Q: The target is a MazG-type NTP pyrophosphohydrolase domain protein from Massilia: MSATNPHFMRIERAPYELGCLLRRLPRYLSDPALTDEQRDLASAAGDHANNYSTSLLAGLESLGRIIWSAALNDEEQVDRRDFADVGQMVATLATQLQYLDYLRGEVELHVHRDAKQGAAV

The starting minibinder is: MSNLTPEERKERKAEEASRAFMITLSKIKKIARNSDGLTPKEALRAVAKLYREFMAEEDRILA

How does it sit?

A: Two binder helices lie against a largely helical surface. Binder Phe21, Leu25, Leu44 and Val47 cover hydrophobic patches, flanked by salt bridges to target Arg23, Asp82 and Asp85. All structures and binding effects here are computed, and would take experiments to confirm.

Q: With that as the template, what does P40M+R45K do? Binder Pro40 rests on target Ser69 and Asn73, while binder Arg45 grazes target Asp82.

A: The mutant is a poorer predicted binder. It has no reliable pose, so contacts cannot show which substitution is responsible.

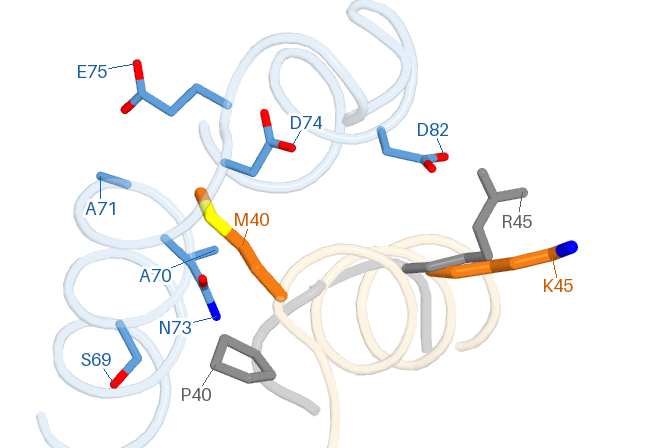
P40M+R45K laid onto the template's pose near target Ser69, Asn73 and Asp82, with old side chains gray, new ones orange and target residues blue. In every panel, a dashed line is a polar contact in that particular model; the text counts only contacts that most of the models share.

Q: And K29S? Binder Lys29 hydrogen-bonds to the backbone of target Ser55 and lies against Ala58 and Gly59.

A: It is predicted to be tolerated, without gain, so the template stays. Serine only brushes target Gly59 and Ser62, suggesting that the lysine's contacts are dispensable.

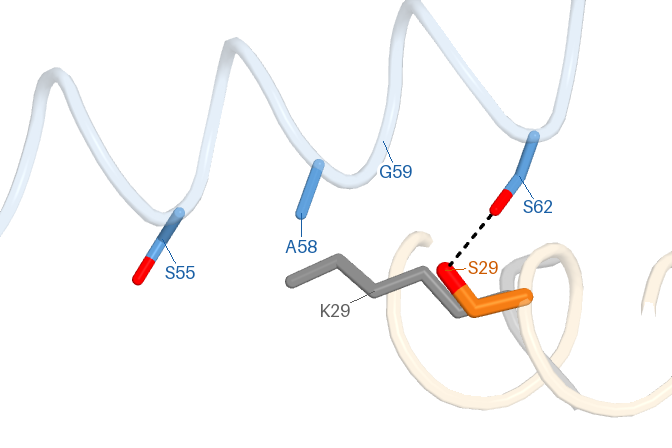
K29S beside target Ser55, Ala58, Gly59 and Ser62.

Q: What about L44Y+V47F? Both binder residues touch target Ile66 and Val86, and Leu44 also meets target Ile67, Ala70 and Val78.

A: The pair is predicted to diminish binding. No dependable pose emerges, though one or both rings may be too bulky for this patch.

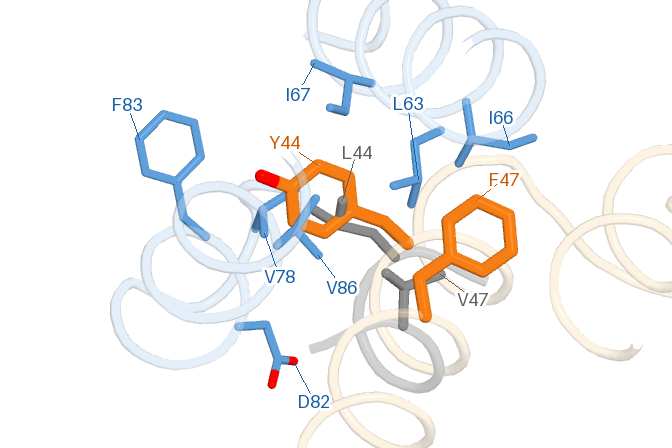
L44Y+V47F among target Ile66, Ile67, Val78 and Val86.

Q: Binder Ala48 sits against target Asp82. How does A48H fare?

A: It is predicted to be severely damaging. The mutant's placement is uncertain, but histidine plausibly needs more room than the helices leave here.

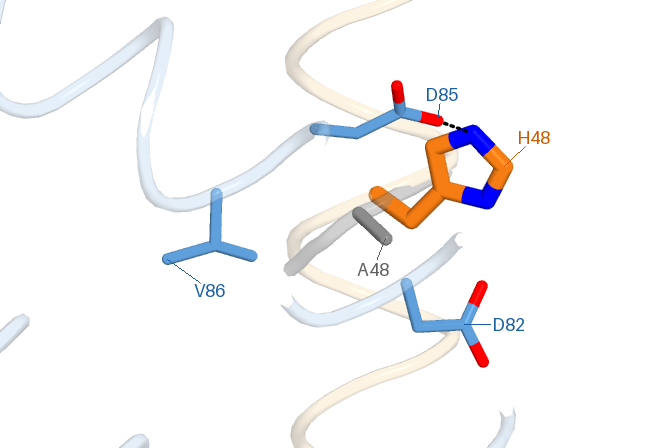
A48H near target Asp82, Asp85 and Val86.

Q: What does L44K do, at the leucine surrounded by target Ile66, Ile67, Ala70, Val78 and Val86?

A: It gives a far poorer predicted binder. There is no trustworthy pose, but burying a charge among those nonpolar residues is probably costly.

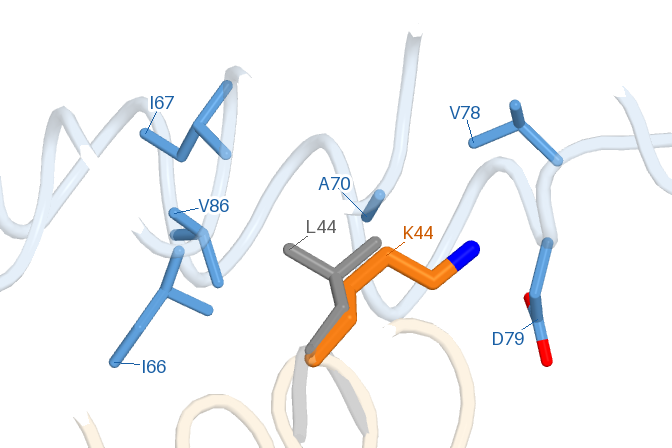
L44K amid target Ile66, Ile67, Ala70, Val78 and Val86.

Q: And E15W+M22N? Binder Glu15 forms a salt bridge with target Arg23, and binder Met22 contacts target Tyr52, Ser55 and Leu56.

A: Predicted binding is about the same, and the template stays. Tryptophan trades the salt bridge for packing against target Pro15, Tyr16, Leu18, Gly19, Tyr99 and Leu103, while asparagine makes only glancing contact. A gain and a loss may cancel.

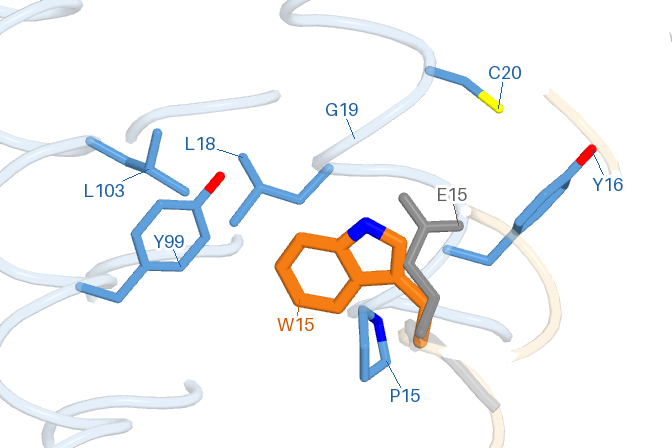
E15W by target Pro15, Tyr16, Tyr99 and Leu103.

Q: How about S18D+Y51S? Binder Ser18 skims target Pro15 and Tyr52. Binder Tyr51 leans on target Gln88 and Met89 and hydrogen-bonds to Thr92.

A: This is predicted to boost binding and becomes the template. Binder Asp18 settles against target Pro15. Ser51 touches target Asp85 and Met89, hydrogen-bonding to the Asp85 backbone, and binder Met55 now reaches target Gln88. The smaller side chain may let the helix seat better, but neither substitution can be credited alone.

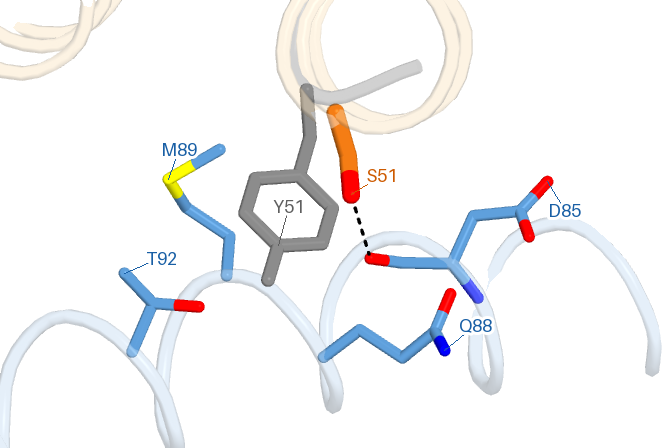
Y51S facing target Asp85, Gln88, Met89 and Thr92.

Q: What of A32M+A48H? Binder Ala32 meets target Ser62 and Ile66, and binder Ala48 meets target Asp82.

A: The pair is predicted to diminish binding sharply, and its pose is unresolved. The earlier A48H result suggests that histidine could suffice to explain this, leaving methionine's effect unknown.

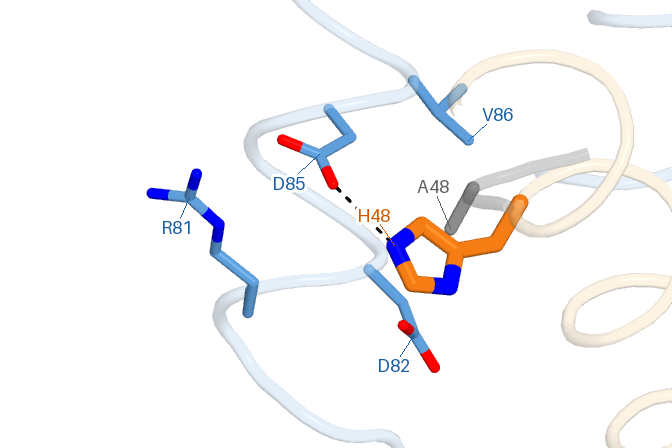
A48H beside target Arg81, Asp82, Asp85 and Val86.

Q: And D18S+I31A, where binder Asp18 touches target Pro15 and binder Ile31 touches target Ile66?

A: That mutant is a poorer predicted binder, with no reliable placement. Losing the aspartate, the isoleucine's hydrophobic contact or both could be the cause.

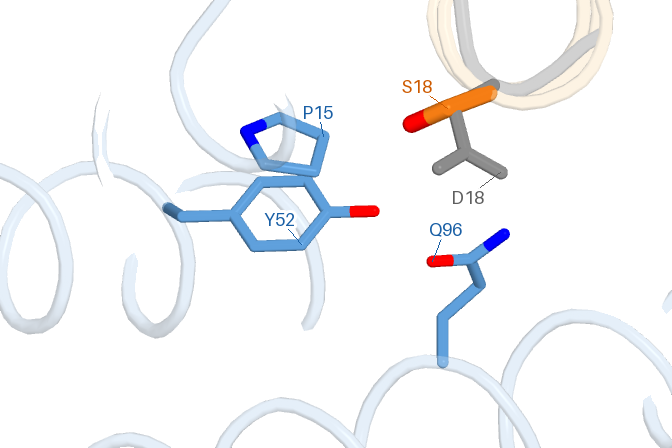
D18S laid onto the template's pose near target Pro15, Tyr52 and Gln96.

Q: Binder Arg19 has no persistent contact with the target. What happens with R19M?

A: It is predicted to be highly advantageous and joins the template. Met19 lies against target Arg13, Pro15 and Tyr16, and binder Met22 also picks up that proline. A nonpolar side chain likely extends the interface, and removing a positive charge near target Arg13 may help.

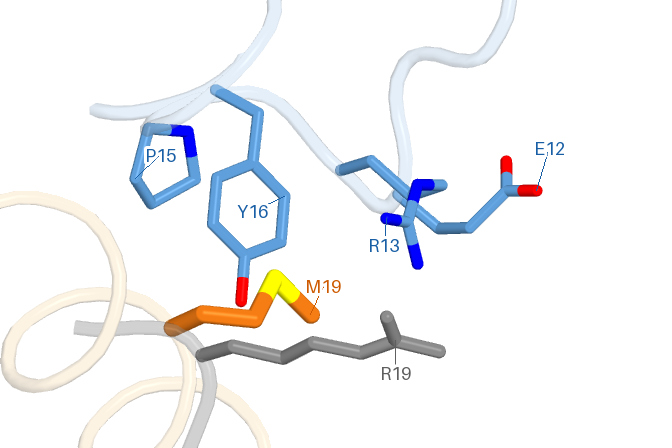
R19M alongside target Glu12, Arg13, Pro15 and Tyr16.

Q: In this template, binder Ile28 contacts target Leu63. What about I28V?

A: The mutant is a better predicted binder and is carried forward. Valine keeps target Leu63 and adds Met89, which gains contact with binder Val47 and loses it with binder Thr24. The shorter branch seems to improve the fit around that methionine.

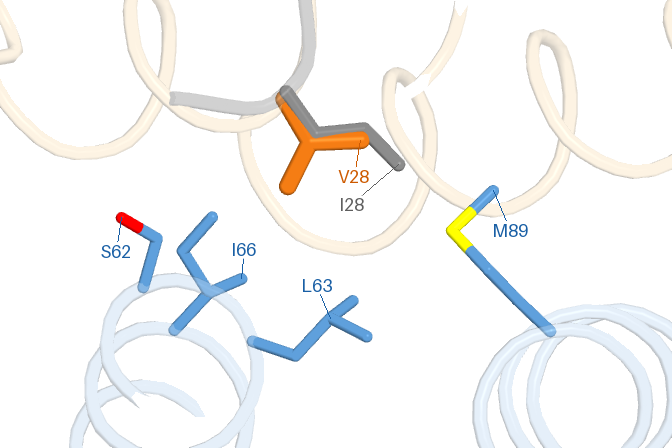
I28V near target Ser62, Leu63, Ile66 and Met89.

Q: And K29F? Binder Lys29 now hydrogen-bonds to both the backbone and side chain of target Ser55, and still touches Ala58 and Gly59.

A: The substitution is predicted to be neutral and is not kept. Phenylalanine retains the packing without the hydrogen bonds. Binder Glu11 loses its salt bridge, and Ile31 and Ala32 leave target Ile66, while binder Lys41 gains target Val78. As with serine, the lysine's bonds appear inessential.

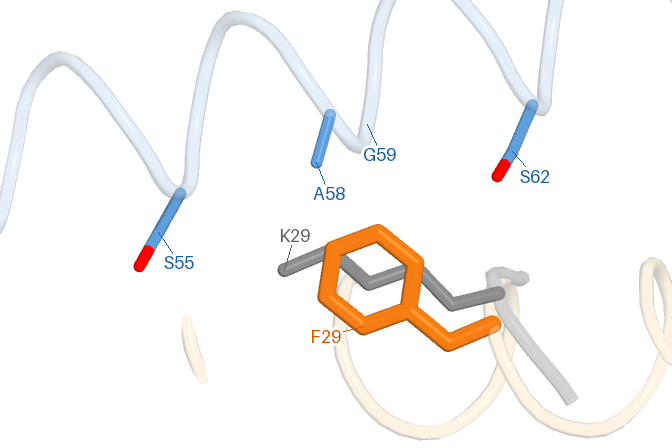
K29F next to target Ser55, Ala58, Gly59 and Ser62.

Q: What does S51N do? Binder Ser51 bonds to the backbone of target Asp85 and rests against Asp85 and Met89.

A: It is predicted to be tolerated, and the template keeps serine. Asparagine adds hydrogen bonds to target Asp85 and Gln88, while binder Val47 loses target Met89. The extra bonds may only repay the cost of shedding water.

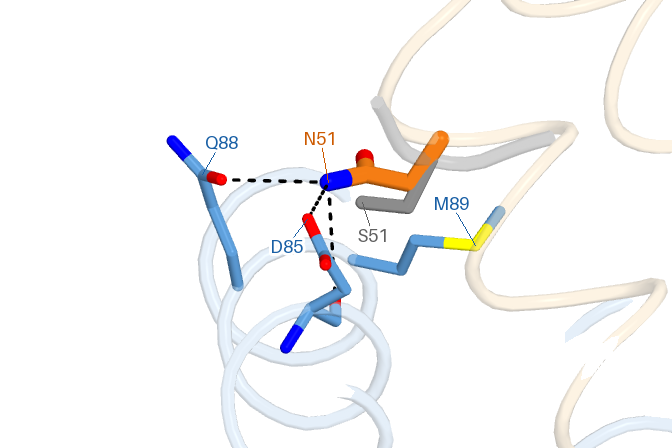
S51N facing target Asp85, Gln88 and Met89.

Q: How does V28L+R45K fare? Binder Val28 touches target Leu63 and Met89, and binder Arg45 hardly reaches target Asp82.

A: Together they are predicted to be damaging. Lys45 forms a salt bridge with target Asp82, but Leu28 swaps target Met89 for Gly59. Binder Glu11 and Asp18 also lose their bonds to target Arg23 and Gln96, respectively, perhaps because the first helix shifts.

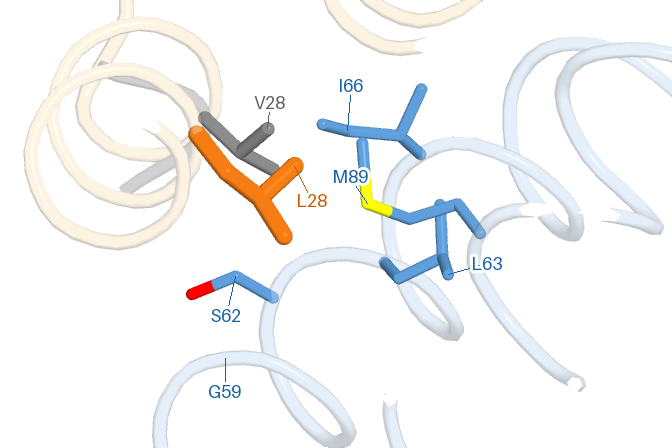
V28L among target Gly59, Leu63, Ile66 and Met89.

Q: Binder Phe21 nestles among target Leu56, Met89, Thr92, Leu93 and Gln96. What comes of F21V?

A: It is predicted to diminish binding. Valine only skims target Leu56 and Leu93, and binder Val28 and Val47 both lose target Met89. The small side chain probably leaves the ring's space unfilled, and new contacts by neighboring binder residues do not seem to compensate.

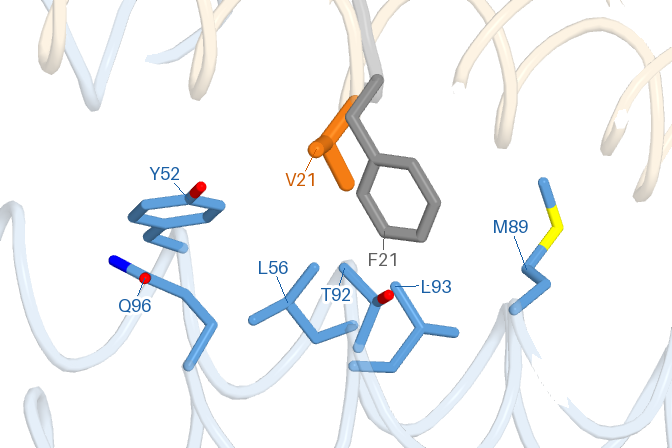
F21V near target Leu56, Met89, Thr92, Leu93 and Gln96.

Q: And R45K alone, given binder Arg45's faint contact with target Asp82?

A: Predicted binding is essentially unchanged, so the template stays. The salt bridge to target Asp82 forms again but apparently adds little, which points to V28L as the likely problem in V28L+R45K.

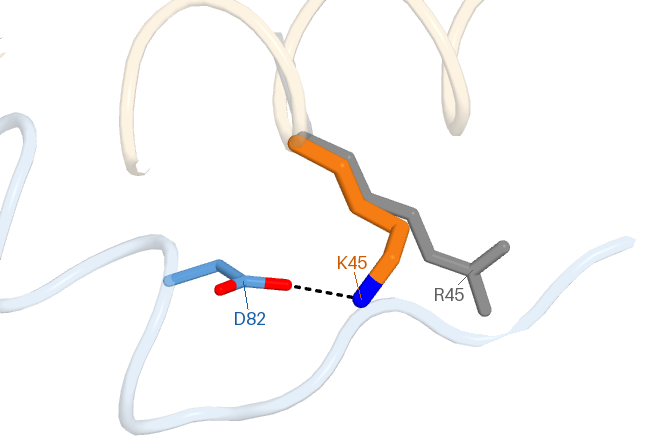
R45K beside target Asp82.

Q: Which design comes out best overall?

A: The template carrying S18D+R19M+I28V+Y51S, a far better predicted binder than the start, with a confidently modelled interface.

Its sequence is: MSNLTPEERKERKAEEADMAFMITLSKVKKIARNSDGLTPKEALRAVAKLSREFMAEEDRILA

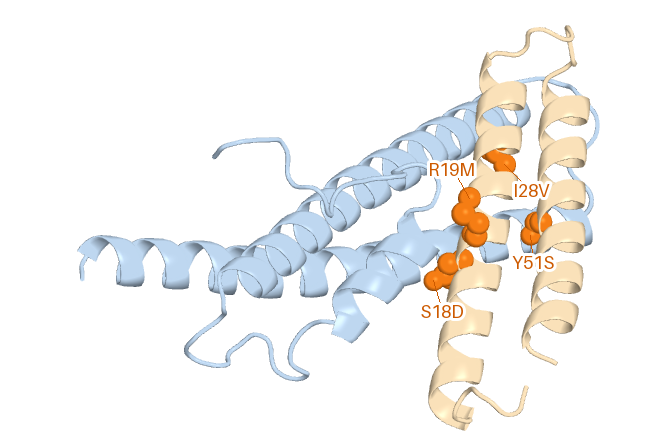
The whole final complex, with the target pale blue, the binder pale orange and the side chains that differ from the start as orange spheres.

Q: So what does this target want from a binder?

A: The predictions favor a closely fitted nonpolar core. That means a large ring at binder position 21 against target Leu56, Met89 and Leu93, a compact valine at 28, and aliphatic side chains at 44 and 47 over target Ile66 and Val86. At the edge, they favor methionine over arginine at binder position 19, beside target Pro15 and Tyr16. They also favor binder Asp18 together with a small polar residue at 51, either serine or asparagine.

Salt bridges to target Arg23, Asp82 and Asp85 border the core, but extra polar bonds from binder positions 45 and 51 bring no predicted gain, and position 29 accepts quite different side chains. The predictions argue against a charge at binder position 44, histidine in place of the small Ala48, aromatic rings at 44 and 47 together, shrinking Phe21 and, probably, leucine at 28.